# Tuning a minibinder against single-stranded DNA-binding protein

The target is single-stranded DNA-binding protein.

Target sequence: MLNKVILIGRLGKDPEVRYTPNSEAVCNFSVATSESWKDQNGQRQERTEWHNITMYRKLAEIAGQYLKKGSQVYLEGKIQTRKYTDKNGIERTAYDIIVNEMKMLGGNDGQQAQSARNGAPPAPPKAKQTAPAQPREDIDDDIPF

Starting binder sequence: SLTDELVELAQAFLERIKDSEDADERFNAFSRHIQRNQYTLSMRELVEAAREFIEEYDRERAQ

Predicted complex (target, then binder):
Amino acid sequence: MLNKVILIGRLGKDPEVRYTPNSEAVCNFSVATSESWKDQNGQRQERTEWHNITMYRKLAEIAGQYLKKGSQVYLEGKIQTRKYTDKNGIERTAYDIIVNEMKMLGGNDGQQAQSARNGAPPAPPKAKQTAPAQPREDIDDDIPF
Amino acid sequence: SLTDELVELAQAFLERIKDSEDADERFNAFSRHIQRNQYTLSMRELVEAAREFIEEYDRERAQ
Repeated sequence: MLNKVILIGRLGKDPEVRYTPNSEAVCNFSVATSESWKDQNGQRQERTEWHNITMYRKLAEIAGQYLKKGSQVYLEGKIQTRKYTDKNGIERTAYDIIVNEMKMLGGNDGQQAQSARNGAPPAPPKAKQTAPAQPREDIDDDIPF
Repeated sequence: SLTDELVELAQAFLERIKDSEDADERFNAFSRHIQRNQYTLSMRELVEAAREFIEEYDRERAQ
């Protein structure tokens, strides 16, 4: 079974980057995708879906450095499910997207002082210690849901 | 690569719609088109679907 997801959307807020004790970057943020339609009453409806994004290491640093609220991105990653109990005691499932590849699509239209062009060649990290687990949840980020 | 081609098409579409009043809606429609089709199409087919989406947009605008 293939576990791969493509997401094309835009950030709802500035990303937040933190560092583990091993100095590896972790970036967590939400991406909003919006749908618009007219309902049976002819009224315009809009639904925003939130997608929980996690990035690590170099990709996380790039995201924190170049992405901001409203940035349009292509994301490719895998879905991980996470179970939690909501405030009413009901078990729920959240979906996190662990991103392996991110591309900026629109260069942050508006008043972009520096374009996030691809100026540096890719430099994959060479040796990495294991830093798979992050002990925090997305509580300090405000919402992501 | 096929991923690079898809990204280039998305970037080209964003450039095409940047001056349109409905750019946000057009971007959302493109995004949904790709995301809903990724479950049944290969990457090559997704690239073709993206290209066809853009061609239809161009035809609607050409009058």

All structures here are computed, so every effect on binding is a prediction rather than a measurement.

## 1. D4K/E25Q/N28T

With D4K/E25Q/N28T introduced, the binder's predicted affinity for the target falls. On binder helix 2, E25 forms a salt bridge with target R44, while N28 hydrogen-bonds to target R10 and rests against target S34. The new Q25 has no lasting contact, and T28 only grazes S34.

On helix 1, D4K removes a negative charge near target E101, which ought to help, and binder Q35 gains a contact with target T33. The lost polar links probably outweigh both. The starting design remains the parent sequence.

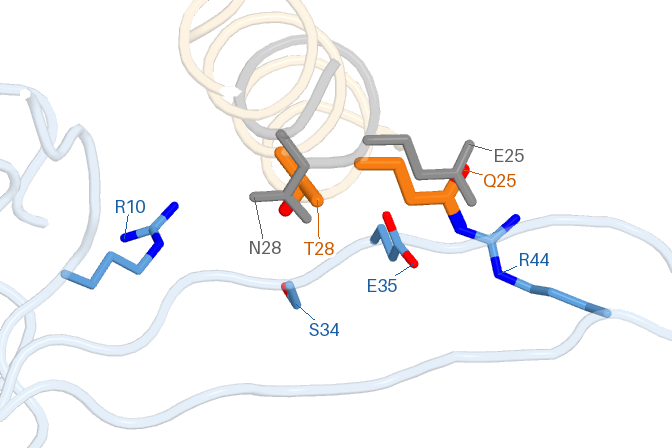
N28T and E25Q near target R10, S34, E35 and R44, with old side chains in gray, new ones in orange and target residues in blue. These views use one predicted model apiece and draw its polar contacts as dashes; only those that persist from model to model count as bonds in the text.

## 2. S31E/Q38R

The S31E/Q38R form is predicted to grip the target far less tightly. In the parent sequence, S31 and Q38 of helix 2 hydrogen-bond to the backbone of target I8 and I6, respectively, and pack against those residues. The variant cannot be placed reliably on the target. Bonds to a strand's backbone demand precise geometry, which longer, charged side chains may fail to supply.

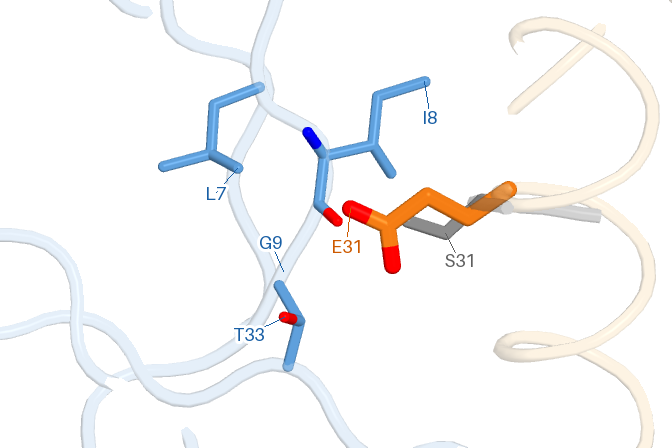
S31E laid onto the earlier design's pose, beside target L7, I8, G9 and T33.

## 3. T3L/F27E

Predicted affinity for the T3L/F27E variant goes down sharply. Binder T3, on helix 1, touches target Y74 and hydrogen-bonds to target E76, while binder F27, on helix 2, lies across target I8, G9, R10 and Q72. No convincing complex emerges for the variant. Leucine cannot make threonine's hydrogen bond, and glutamate puts a charge where a nonpolar ring was packed, so either mutation could be responsible.

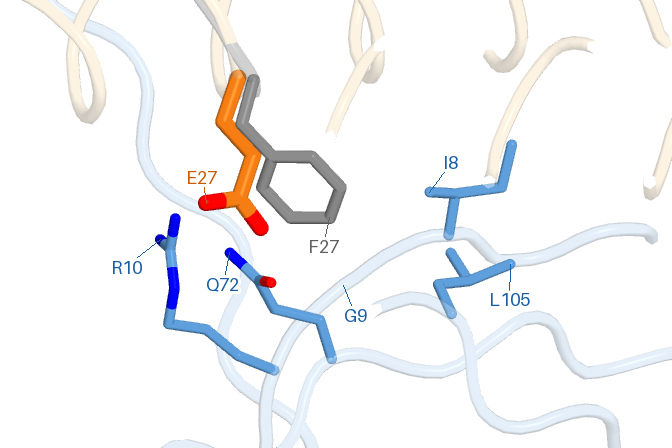
F27E laid onto the earlier design's pose, among target I8, G9, R10, Q72 and L105.

## 4. Q11M/F30Y/Q38F

Carrying Q11M/F30Y/Q38F, the binder forms a modelled interaction much weaker than that of the parent sequence. Binder Q11, on helix 1, hydrogen-bonds to the backbone of target M104, as Q38 does to target I6. Binder F30, on helix 2, only brushes target I8. The variant's placement is uncertain, but neither methionine nor phenylalanine can replace those glutamine bonds, which may account for part of the loss.

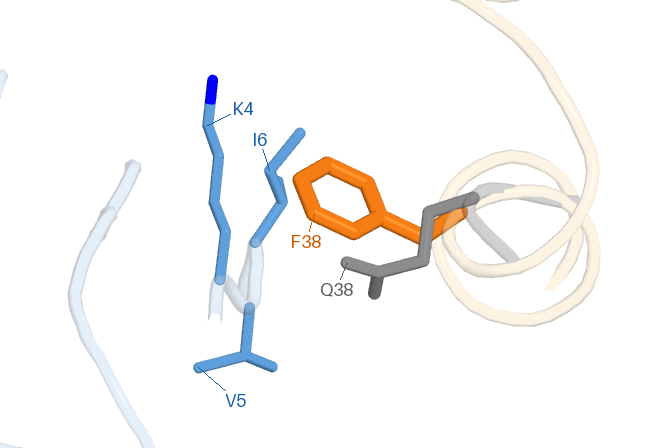
Q38F beside target K4, V5 and I6.

## 5. Q11E/E25D/F27I

With Q11E/E25D/F27I introduced, computed affinity falls. Binder D25 keeps the salt bridge to target R44. Binder E11 still touches target L105 but loses the bond to M104, and binder I27 only skims target I8 and Q72.

Nearby packing shifts too: binder L14 leaves target Q72, binder I34 moves from target I8 to I6, and binder F30 settles against I8. The missing ring and hydrogen bond are both plausible costs.

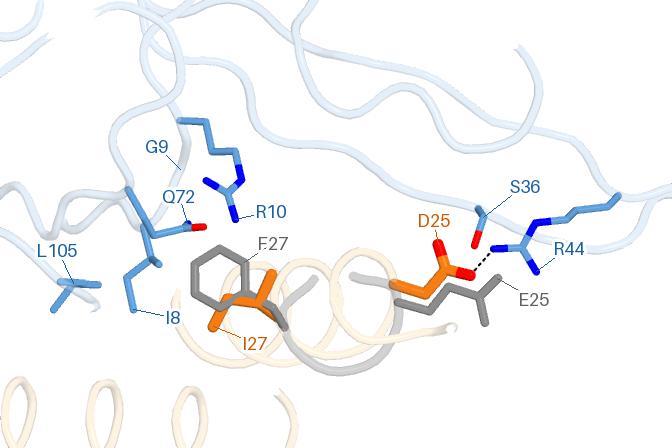
F27I and E25D, with target residues including I8, R10, R44 and Q72.

## 6. T3R

The T3R form is predicted to grip the target more tightly. Threonine offers target E76 a hydrogen bond, whereas arginine forms salt bridges with both E76 and E101 and packs against target Y74 and E101. The unfavorable approach of binder D4 to E101 also disappears.

A long, positive side chain appears well suited to this acidic patch, with its stem lying against the aromatic ring. T3R enters the parent sequence.

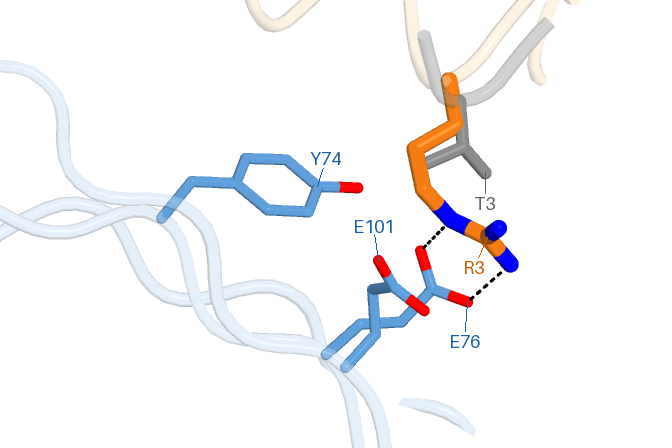
T3R with target Y74, E76 and E101.

## 7. Q11Y

Predicted affinity for the Q11Y variant goes down. Tyrosine preserves both the hydrogen bond to target M104 and the packing against L105, and it reaches target R117 as well. Elsewhere, binder M43 gains contact with target I6, while binder L14 loses target Q72. These contacts do not clearly explain the decline.

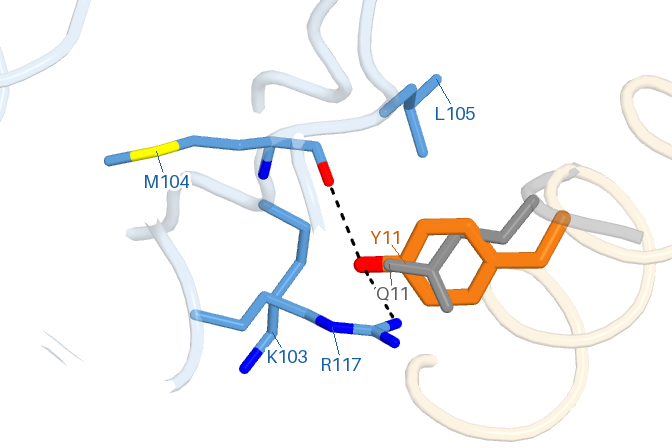
Q11Y with target K103, M104, L105 and R117.

## 8. Q11D/F30Y

Carrying Q11D/F30Y, the binder is expected to interact more weakly than the parent sequence does. Binder D11 stays against target L105 but hydrogen-bonds to the backbone of G106 instead of M104. Binder Y30 packs against target I8, and binder Q35 and M43 gain contacts with target T33 and I6, respectively. The cause is unclear, though partly burying a carboxylate or hydroxyl may cost more than the new contacts return.

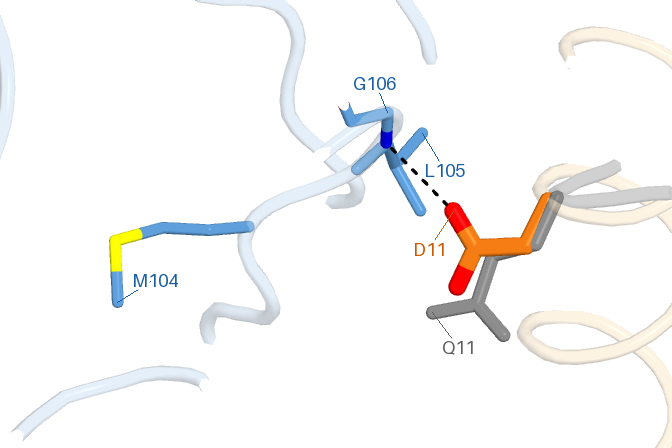
Q11D with target M104, L105 and G106.

## 9. R3A/D24E/S31T

With R3A/D24E/S31T introduced, predicted affinity falls steeply. No dependable binding arrangement is found. Alanine cannot maintain the salt bridges from binder R3 to target E76 and E101. On helix 2, D24E lengthens the side chain paired with target R10, and S31T adds a branch close to the backbone of target I8. Any of these could contribute.

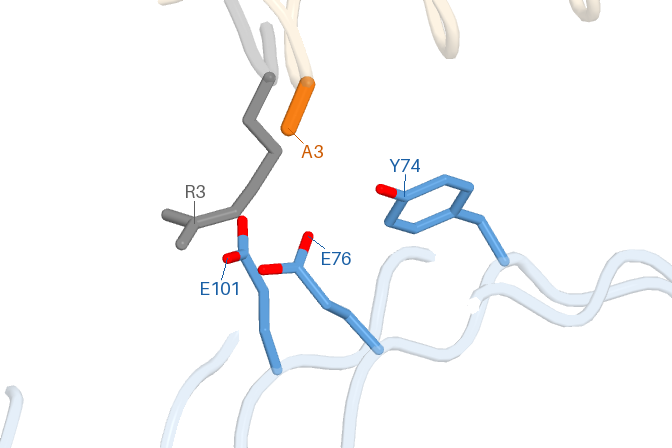
R3A with target Y74, E76 and E101.

## 10. F30H

The F30H form is modelled as gripping far less tightly. Binder F30 makes only glancing contact with target I8, yet the variant has no trustworthy position on the target, so direct contacts do not explain the result. Perhaps the hydrophobic ring supports the binder's own helical packing in a way that the smaller, more polar histidine cannot.

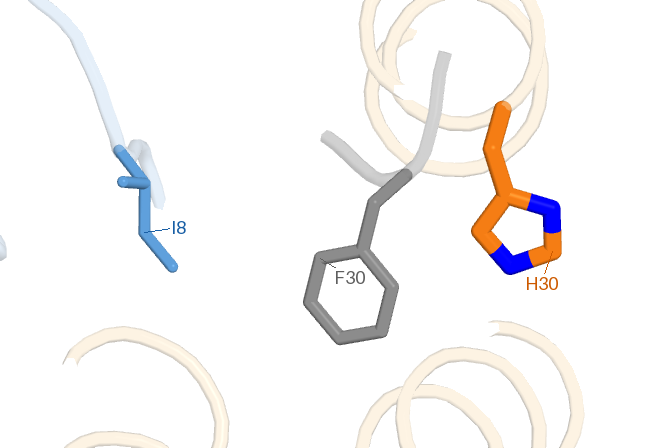
F30H beside target I8.

## 11. A10L/D24E

Predicted affinity for the A10L/D24E variant goes down. On binder helix 1, A10 touches only target L105, while leucine also reaches target I8 and Y74. Binder E24 keeps the salt bridge with target R10.

Despite some added packing elsewhere, binder S31 loses its hydrogen bond to target I8, and binder F27 loses contact with target G9. The bulkier leucine may nudge helix 2 out of position, although the longer glutamate could also play a part.

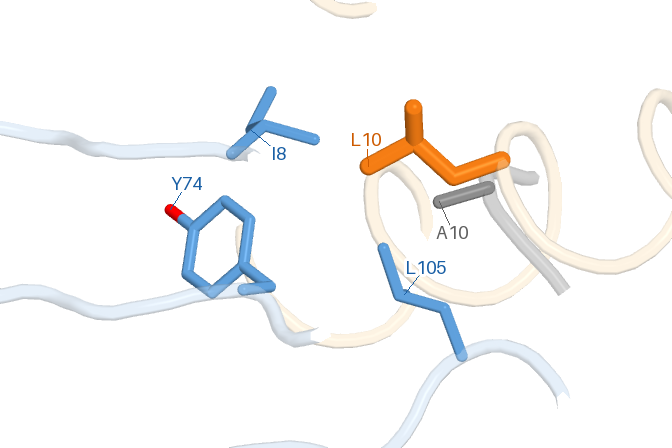
A10L with target I8, Y74 and L105.

## 12. S31H

Carrying S31H, the binder forms a predicted interaction far weaker than that of the parent sequence. Serine sits against target I8 and bonds to its backbone, but with histidine the complex is no longer well defined. This single mutation suggests that there is little room here, consistent with the large losses in the variants containing S31E and S31T.

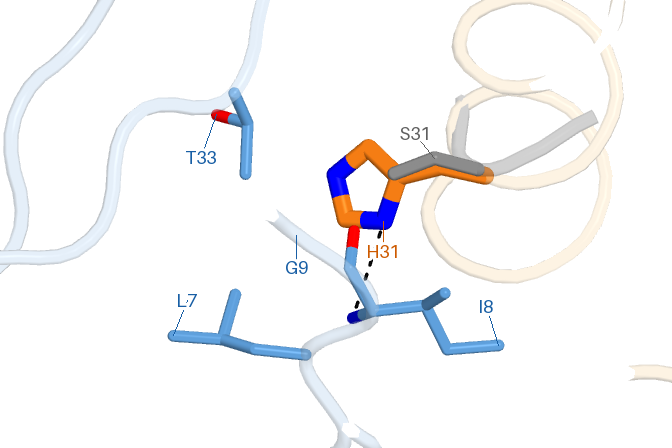
S31H with target L7, I8, G9 and T33.

## 13. R3A/F27Y/N28H

With R3A/F27Y/N28H introduced, computed affinity drops greatly. In the parent sequence, R3 pairs with the target's acidic patch, F27 covers target I8, G9, R10, Q72 and L105, and N28 touches target S34. The variant's contacts cannot be assigned reliably. Losing arginine probably hurts, so this trial cannot tell us whether tyrosine or histidine would be tolerated alone.

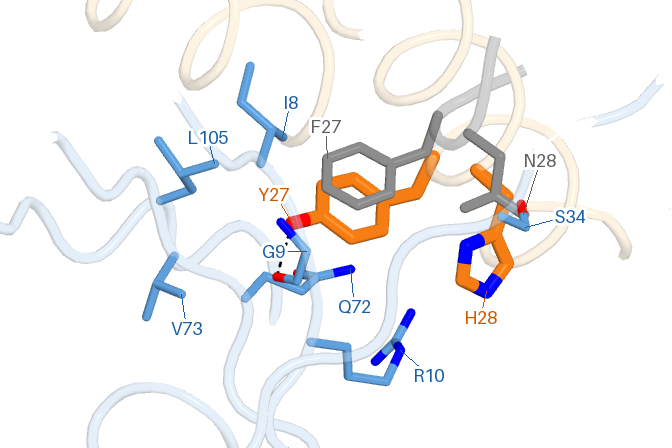
F27Y and N28H, with target residues including I8, R10, S34 and Q72.

## 14. F27L/Q38E

The F27L/Q38E form is predicted to hold the target much less tightly. It finds no clear binding position. Leucine offers less surface than the ring of binder F27. Glutamate resembles binder Q38 in shape but lacks its hydrogen-bond donor, which may be needed at the backbone of target I6. The two effects cannot be separated here.

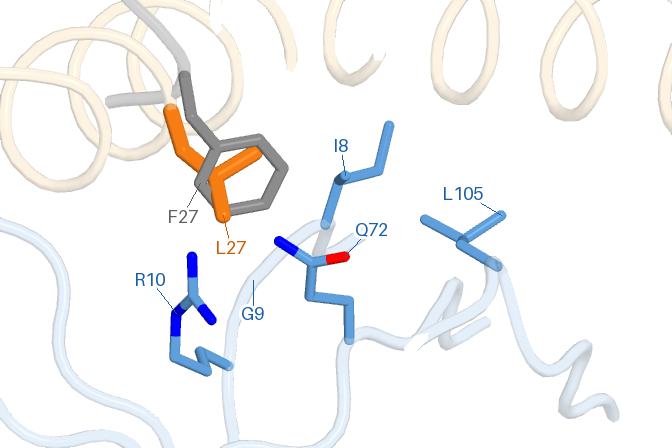
F27L with target I8, G9, R10, Q72 and L105.

## 15. K18R/Q35I

Predicted affinity for the K18R/Q35I variant goes up. Binder position 18, on helix 1, makes no persistent target contact with either side chain. On helix 2, Q35 touches target L7 and hydrogen-bonds to the backbone of I8, whereas I35 gives up that bond and packs against target L7 and T33.

Nonpolar packing may be worth more here than the hydrogen bond, although an indirect effect of K18R remains possible. Both mutations join T3R in the parent sequence.

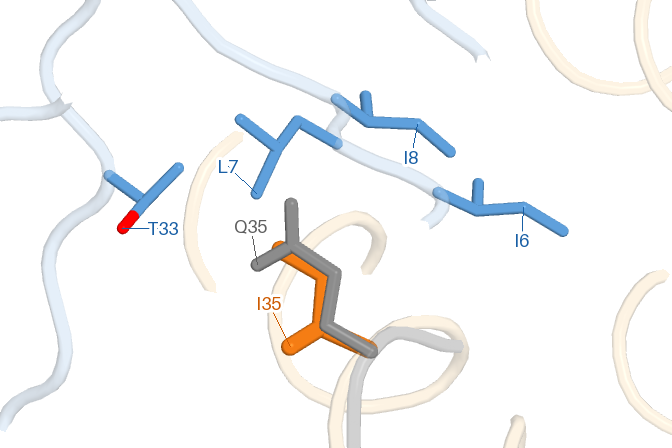
Q35I with target I6, L7, I8 and T33.

## 16. N28D/H33L/E55A

Carrying N28D/H33L/E55A, the binder forms a modelled interaction stronger than that of the parent sequence. Binder D28 retains asparagine's contact with target S34 and adds a salt bridge to target R10, despite lying near the negative target E46. Binder positions 33, on helix 2, and 55, on helix 3, have no stable target contacts before or after.

Binder D24 and Y39 also gain backbone-mediated hydrogen bonds with target R10 and K4, respectively, and binder F30 now packs against target I8. The new charge pair is a plausible explanation, but leucine and alanine may also stabilize the helices. All three mutations are carried forward.

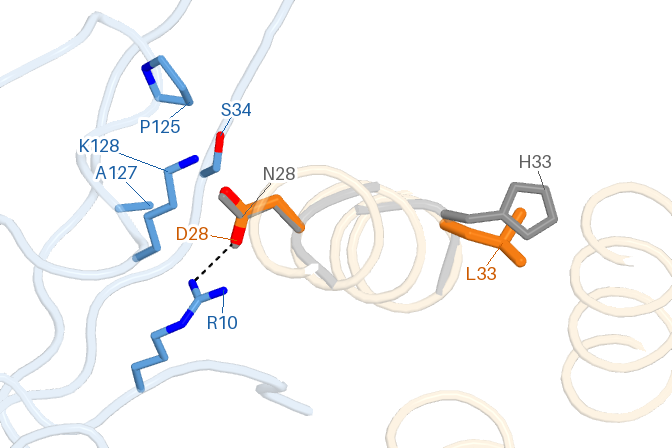
N28D and H33L, with the old binder laid onto the new pose, alongside target R10, S34, P125, A127 and K128.

## 17. R3F

With R3F introduced, predicted affinity falls sharply. Binder R3 packs against target Y74 and E101 and forms a salt bridge with E76, while the phenylalanine variant cannot be positioned with confidence. A ring might seem a natural partner for Y74, but the neighboring acidic groups apparently call for a polar, preferably positive, side chain.

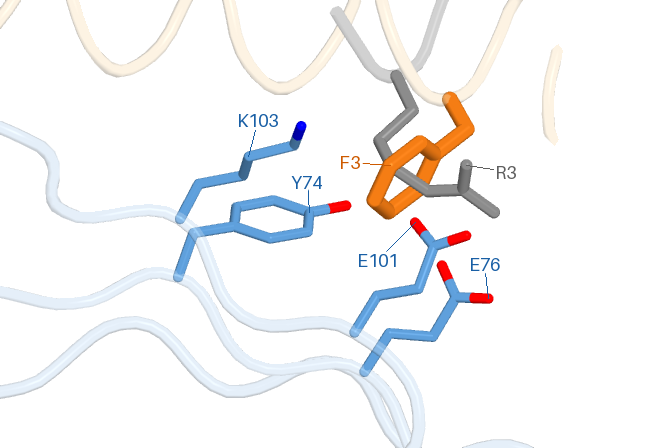
R3F with target Y74, E76, E101 and K103.

## 18. L14K/E25M/R36Q

The L14K/E25M/R36Q form is expected to grip far less tightly. On binder helix 1, L14 packs against target Q72 and L105. Lysine keeps the L105 contact, hydrogen-bonds to Q72 and pairs with target D109. Binder E25 has no lasting contact in this parent sequence, and methionine merely grazes target S36 and R44.

On helix 2, R36Q gives up a salt bridge to target E35 and a bond to the backbone of target S36. Binder A10, D24 and F27 also lose contacts. These combined losses seem to outweigh lysine's gains, and the parent sequence stands.

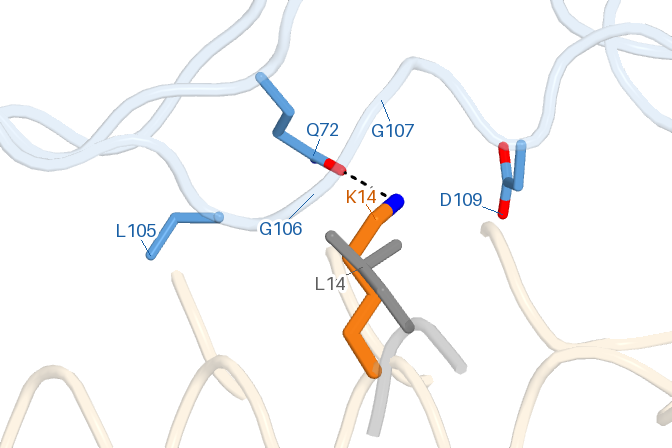
L14K with target Q72, L105, G106, G107 and D109.

## What this target wants from a binder

The best design comes from trial 16 and carries T3R/K18R/N28D/H33L/Q35I/E55A. It is predicted to bind far better than the starting design, with a confidently modelled interface.

Final binder sequence: SLRDELVELAQAFLERIRDSEDADERFDAFSRLIIRNQYTLSMRELVEAAREFIAEYDRERAQ

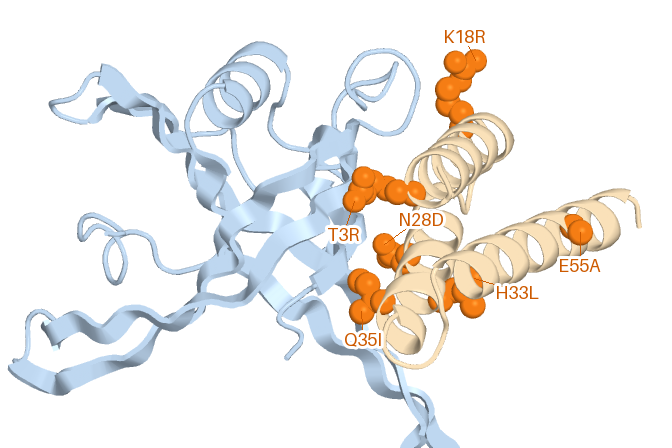
The whole final complex, with the target in pale blue, the binder in pale orange and side chains that differ from the start as orange spheres.

The predictions favor a helix fitted closely along the target strand from I6 to R10. On the binder, that means a small serine at 31 and a glutamine at 38 for backbone hydrogen bonds, surrounded by nonpolar packing from F27, F30, I34 and I35. On helix 1, they favor keeping A10, Q11 and L14 against target L105.

They also favor complementary charges around this core. Arginine at binder position 3, facing target E76 and E101, has the clearest support. Binder D24 and D28 beside target R10, and binder R36 beside target E35, fit the same pattern, though they are tested only in combinations.

The predictions argue against bulk at binder position 31, histidine at 30, tyrosine at 11 and a nonpolar side chain at 3. Less directly, they discourage replacing F27 or Q38, enlarging A10, or adding contacts at the expense of the close fit along the strand.